Scientist: The target is a nucleotidyltransferase domain-containing protein from Gammaproteobacteria: MDTQLQQISQWLATQPDIRLAVGFGSVAEGTAKPDSDIDIAVRAEQPLDAERKMALIEGIASLAGRTVDLVDLARIGEPLRGEVLRGQRLFGSDEDWAEQMLRHIYDNEDFVPYVRRLLAERRERWLR

The starting nanobody, numbered sequentially, is: QVQLQESGGGLVQAGGSLRLSCAASGYTSGLLGTAWYRQAPGKEREFVAAITYLGRPEYADSVKGRFTISRDNAKNTVYLQMNSLKPEDTAVYYCAAFFIRGSGIEEYWGQGTQVTVSS

A model of the two together, with the target as the first chain:
Amino acid sequence: MDTQLQQISQWLATQPDIRLAVGFGSVAEGTAKPDSDIDIAVRAEQPLDAERKMALIEGIASLAGRTVDLVDLARIGEPLRGEVLRGQRLFGSDEDWAEQMLRHIYDNEDFVPYVRRLLAERRERWLR
Amino acid sequence: QVQLQESGGGLVQAGGSLRLSCAASGYTSGLLGTAWYRQAPGKEREFVAAITYLGRPEYADSVKGRFTISRDNAKNTVYLQMNSLKPEDTAVYYCAAFFIRGSGIEEYWGQGTQVTVSS
Repeated sequence: MDTQLQQISQWLATQPDIRLAVGFGSVAEGTAKPDSDIDIAVRAEQPLDAERKMALIEGIASLAGRTVDLVDLARIGEPLRGEVLRGQRLFGSDEDWAEQMLRHIYDNEDFVPYVRRLLAERRERWLR
Repeated sequence: QVQLQESGGGLVQAGGSLRLSCAASGYTSGLLGTAWYRQAPGKEREFVAAITYLGRPEYADSVKGRFTISRDNAKNTVYLQMNSLKPEDTAVYYCAAFFIRGSGIEEYWGQGTQVTVSS
């Protein structure tokens, strides 16, 4: 995990209302330039209001020293949810992650074909 | 980890009904969904029905309107109600469950239960 993402993860984990945090986009993929935004998605106990979202953005930005794009998983749809799920889970239970994956599946395809594809892709990558 | 146990198979006349159960035990957090598959002698295993943890069912075309999948979250059990059974439904029925485990997905399988539909 990138050192900046580690610091962001640790700080977000101290926030009592945040259940799931995900780093995505170029920083999470390792393709970020020095001036790239930090893309973070969160799932809070309640959908974020504007005040709470700004406080989180300010906290993350002070750690990263650059612009933050904060996404509320309770308020987004596709294709952004799919992009977040390709990112790195910073923290959160397997149950919280499963909820987001099921919401993504519901908007895109049938459950079984989706999970069989993911299992096959993991198996091929491992065998290489 | 997770153990799956099927039950409810047996011998039934064409047109009859059976109810299969798939009970999960062990560490059941992170469930995405449960599916039924079947395998007849000399054939490949084929999908029958699935239900996600959030309750959306899926069915193979060959069983739509005859089979109903459901789940009882309190018992960690998924049911397959099979009505209007035909001899071509004869197979070993297996349940499979799919779980989030860390960064990946893990699948677990039961041992299977025989369904025989006589004409």

Colleague: All structures and binding outcomes here are computed, with no experiments behind them.

Scientist: The binder's Glu58, in CDR2, touches target Asp110 and Phe111 and hydrogen-bonds to the Phe111 and Val112 backbone. Would phenylalanine in its place make binding worse or better?

Colleague: Worse, by prediction, with no reliable pose. Phenylalanine removes a like charge beside Asp110, but losing the hydrogen bonds probably matters more.

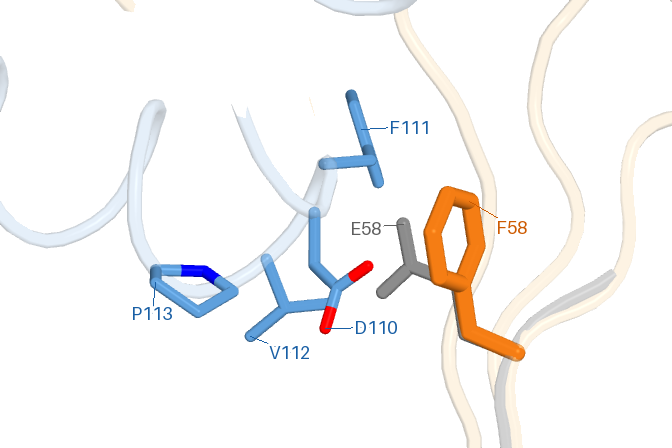
Phenylalanine (orange) replaces binder Glu58 (gray) near target Asp110, Phe111 and Val112 (blue). In every panel, a dashed line is a polar contact in that particular model; the description keeps to bonds found in a majority of the models.

Scientist: The binder's Ile100 contacts target Asp94, Trp97, Ala98 and Met101, while its Glu106 grazes target Arg122. Do methionine at 100 and tryptophan at 106 improve binding?

Colleague: No, predicted binding worsens, and no convincing complex forms. Methionine may fit that helix less well, but either mutation could be responsible.

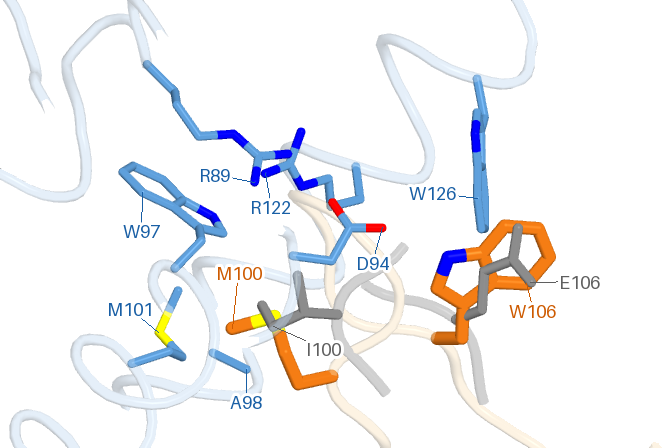
Methionine and tryptophan replace binder Ile100 and Glu106, with target Trp97, Met101 and Arg122.

Scientist: The binder's Ile105 lies against target Val115, Leu118 and Leu119. Is a variant with tyrosine there, plus alanine in place of Glu58, the better binder?

Colleague: No, it is predicted worse, and its placement is uncertain. Alanine cannot make glutamate's side-chain hydrogen bonds, and tyrosine may crowd the helix.

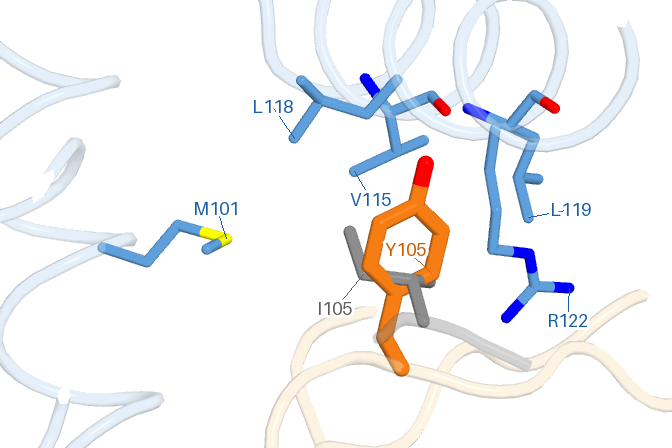
Tyrosine replaces binder Ile105 near target Val115, Leu118 and Leu119.

Scientist: The binder's Arg56 hydrogen-bonds to target Tyr106 and Glu109. Is glutamate there, with aspartate in place of Glu58, favourable or unfavourable?

Colleague: Unfavourable in the model, which finds no dependable pose. Target Glu109 and Asp110 may repel the added acid, and aspartate may be too short to reach the backbone.

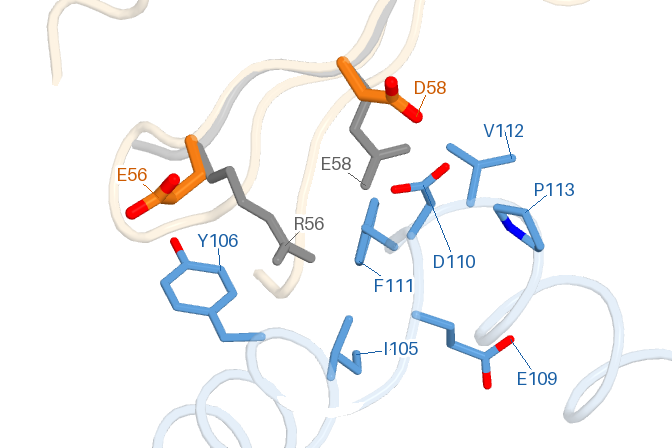
Glutamate and aspartate replace binder Arg56 and Glu58 near target Tyr106, Glu109 and Asp110.

Scientist: The binder's Gly33 brushes target Phe111, and its Gly102 backbone bonds to target Arg89 and Asp94. Which way, if any, would leucine at 33 and aspartate at 102 move binding?

Colleague: Upward, by prediction, making this the running best. The pose shifts, binder Asp102 forms a salt bridge with target Arg89, and binder Tyr27 bonds to target Asp94. The leucine only skims target Leu119. The bridge plausibly helps despite Asp94's nearby negative charge, though neither mutation is tested alone.

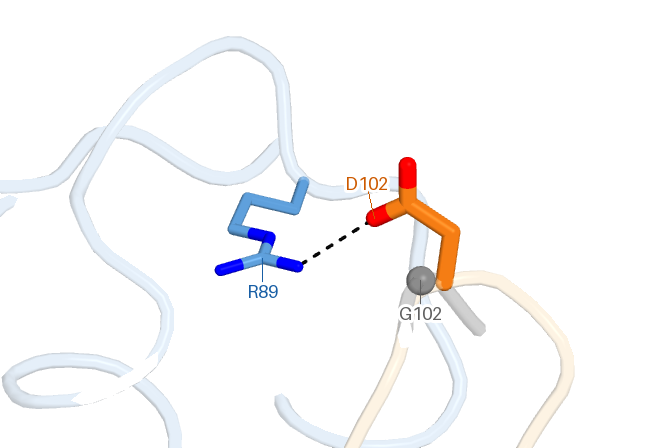
Aspartate replaces binder Gly102 beside target Arg89.

Scientist: In that design, the binder's Leu33 hardly reaches the target and its Ile105 has no steady contact. Would glycine back at 33, with valine in place of Ile105, be worse or better?

Colleague: Far better, as modelled, and it becomes the running best, keeping Asp102. In another shifted pose, the valine rests on target Leu118, its backbone bonding to target Arg122. The binder's Ser29 and Arg56 engage target Asp94 and Asp110, respectively. Smaller side chains may let the binder settle, but the mutations' shares are unclear.

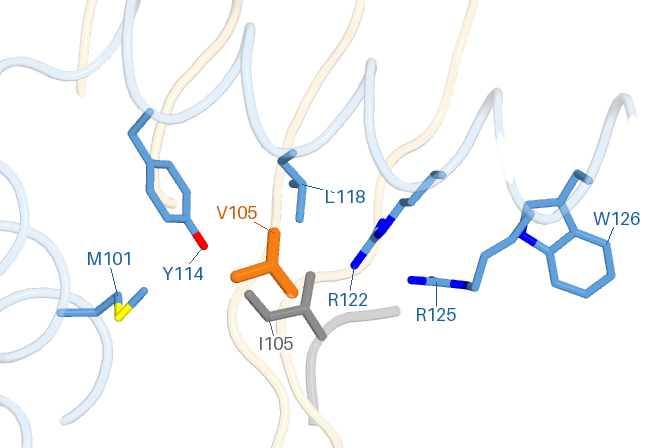
Valine replaces binder Ile105 near target Leu118 and Arg122.

Scientist: The binder's Thr52 touches target Leu102, Tyr106 and Phe111, hydrogen-bonding to the tyrosine. Does valine there, with arginine in place of Glu58, improve binding?

Colleague: No, predicted binding is far worse, without a credible pose. Valine lacks threonine's hydroxyl, and arginine, though opposite in charge to target Asp110, probably cannot replace glutamate as a hydrogen-bond acceptor.

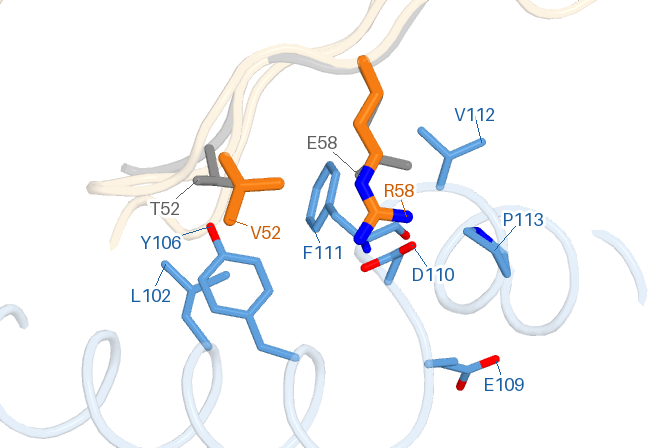
Valine and arginine replace binder Thr52 and Glu58 near target Tyr106, Asp110 and Phe111.

Scientist: The binder's Leu32 sits against target Ala98, Met101 and Leu102, while its Arg56 touches target Tyr106 and pairs with Asp110. Is the variant with phenylalanine at 32 and glycine at 56 better?

Colleague: No, it is predicted far worse and has no clear placement. The ring may overfill leucine's space, or glycine may loosen CDR2.

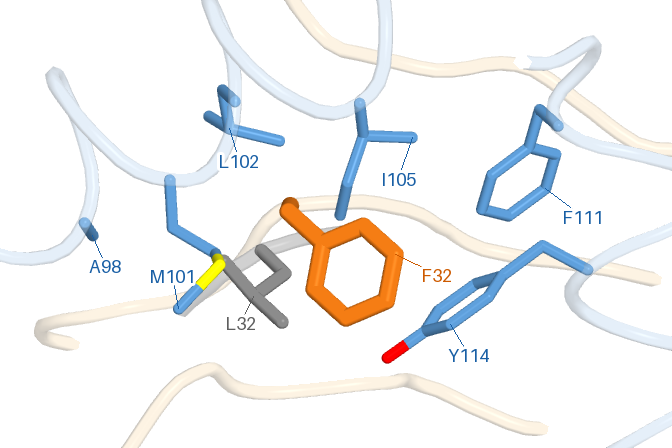
Phenylalanine replaces binder Leu32 near target Ala98, Met101 and Leu102.

Scientist: Is serine alone in place of that salt-bridging Arg56 favourable or unfavourable?

Colleague: Favourable, by prediction, so it joins the running best. Serine makes no lasting target contact, and binder Thr52 loses its packing against target Tyr106. The contacts don't explain the gain, but the salt bridge appears dispensable.

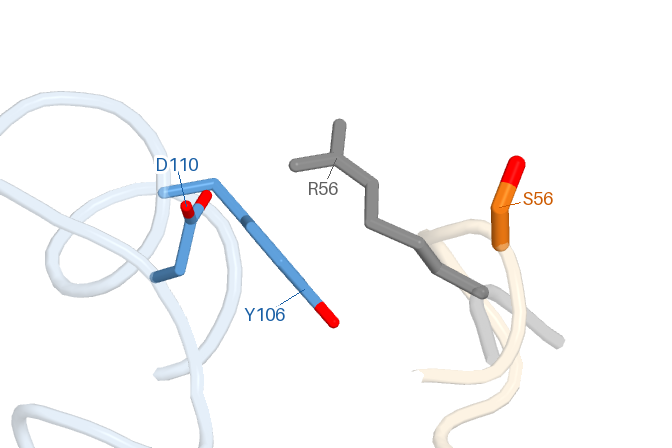
Serine replaces binder Arg56 near target Tyr106 and Asp110.

Scientist: The binder's Val105 leans on target Leu118. In what direction would methionine in its place move binding?

Colleague: Steeply downward in the prediction. Methionine also reaches target Val115 and Leu119, but the binder's Ala50, Glu58 and Phe98 lose some packing while other residues gain some. The longer chain may disturb the surrounding fit.

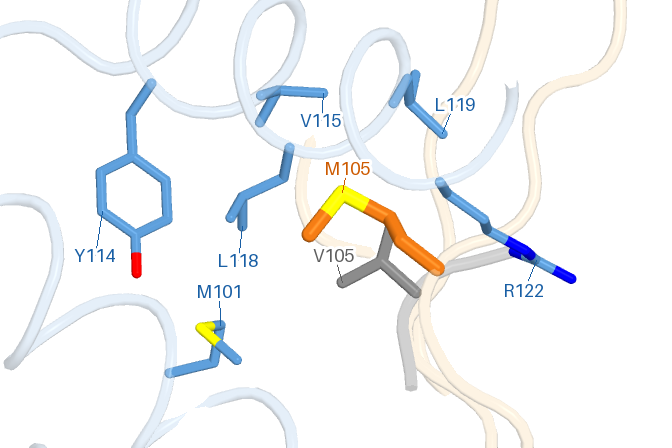
Methionine replaces binder Val105 near target Val115, Leu118 and Leu119.

Scientist: The binder's Thr52 still touches target Leu102 and Phe111 and bonds to Tyr106. Would tryptophan in its place be worse or better?

Colleague: Far worse, as computed, with no trustworthy pose. The large ring probably cannot fit, and the hydroxyl is gone.

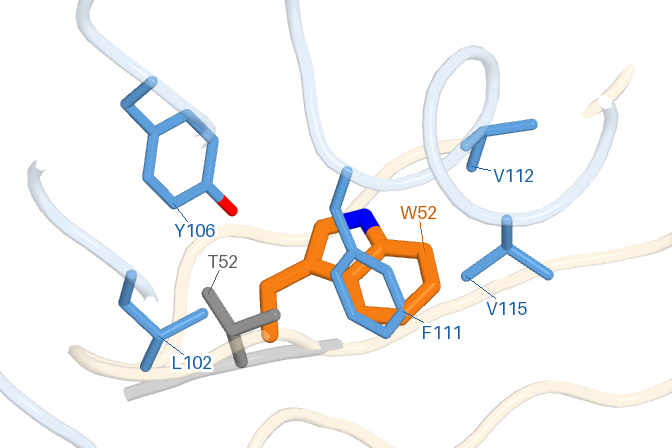
Tryptophan replaces binder Thr52 near target Leu102, Tyr106 and Phe111.

Scientist: The binder's Ser29 hydrogen-bonds to target Asp94, and its Val105 meets target Leu118. Do lysine at 29 and glutamine at 105 improve binding?

Colleague: No, modelled binding is much worse. The pose shifts, with lysine forming a salt bridge to target Glu95 and glutamine bonding to target Tyr114. Those gains may not repay losing serine's bond and putting a polar group beside Leu118.

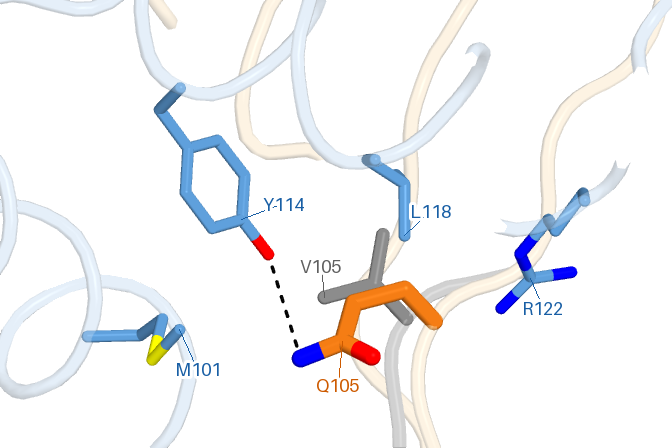
Glutamine replaces binder Val105 near target Tyr114 and Leu118.

Scientist: The binder's Leu54 covers target Leu102 and Tyr106. Does proline in its place give the better binder?

Colleague: No, it is predicted far worse. Proline holds no steady contact, and the binder's Ser29 and Thr52 lose touch with target Asp94 and Leu102, respectively. It likely strips away hydrophobic packing and distorts the loop.

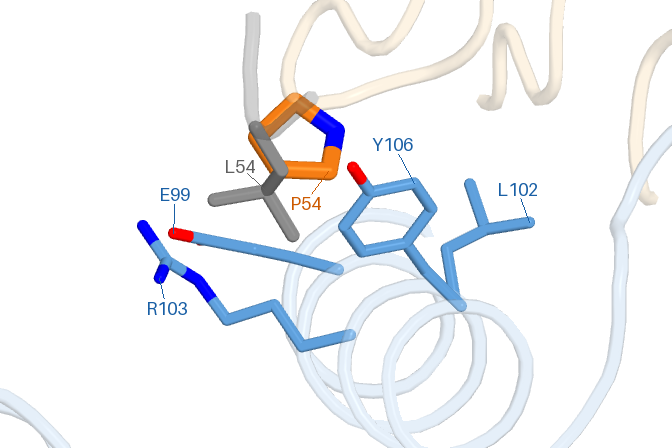
Proline replaces binder Leu54 near target Leu102 and Tyr106.

Scientist: The binder's Glu58 bonds to the backbone of target Val112, and its Ile100 contacts target Trp97, Ala98 and Met101. Are methionine at 58 and aspartate at 100 favourable or unfavourable?

Colleague: Strongly unfavourable, by prediction, and no settled complex emerges. Methionine cannot keep that bond, and aspartate probably puts charge against a nonpolar patch.

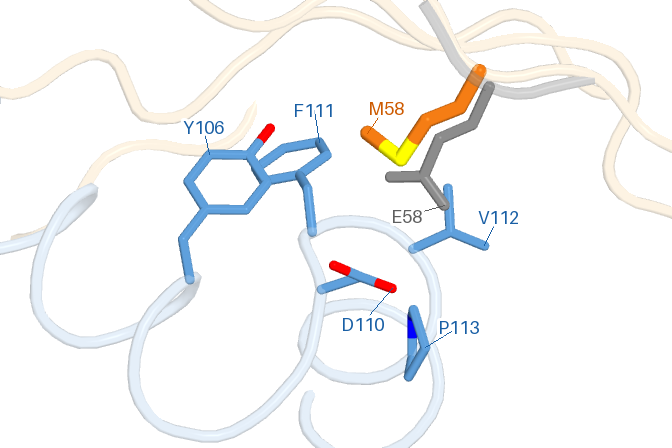
Methionine replaces binder Glu58 near target Asp110, Phe111 and Val112.

Scientist: The binder's Gly55 just grazes target Tyr106. Which way would leucine in its place move binding?

Colleague: Sharply downward, as modelled. Leucine packs against Tyr106 and binder Val105 reaches target Tyr114, so contacts don't account for the drop. Perhaps the loop needs glycine's backbone freedom.

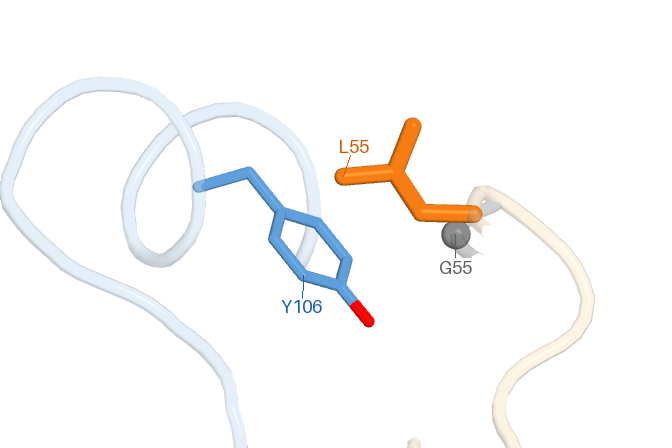
Leucine replaces binder Gly55 beside target Tyr106.

Scientist: Which variant ranks highest overall?

Colleague: The one carrying Ser56, Asp102 and Val105, predicted to bind far better than the start: QVQLQESGGGLVQAGGSLRLSCAASGYTSGLLGTAWYRQAPGKEREFVAAITYLGSPEYADSVKGRFTISRDNAKNTVYLQMNSLKPEDTAVYYCAAFFIRDSGVEEYWGQGTQVTVSS

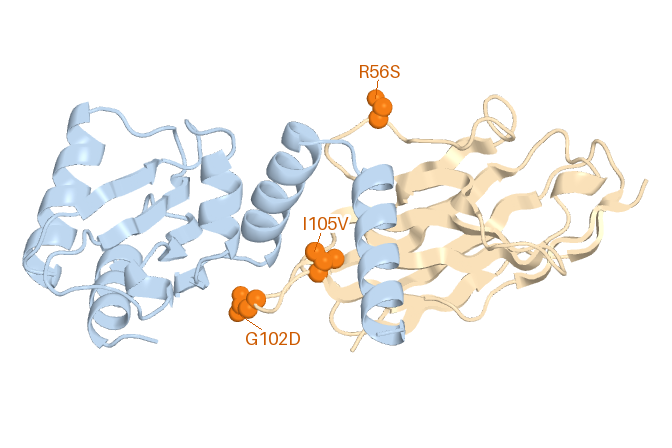
The final complex shows the target in pale blue, the binder in pale orange and its changed side chains as orange spheres.

Scientist: What does this target want from a binder?

Colleague: The predictions favour nonpolar side chains against its helices: the binder's Leu32, Leu54 and Ile100 along target Trp97 to Tyr106, and its Phe98 and compact Val105 around target Leu118. They also favour well-placed polar groups: the small hydroxyl of binder Thr52 at target Tyr106, binder Glu58 at the target's Val112 backbone, and binder Asp102 opposite target Arg89. The binder's Tyr27 and Ser29 offer hydroxyls to target Asp94.

In the binder, they prefer glycine at 55 and serine over arginine at 56, and disfavour bulk at 52, proline at 54 and longer side chains at 105. Every variant replacing Glu58 fares worse, and extra contacts alone do not ensure better predicted binding.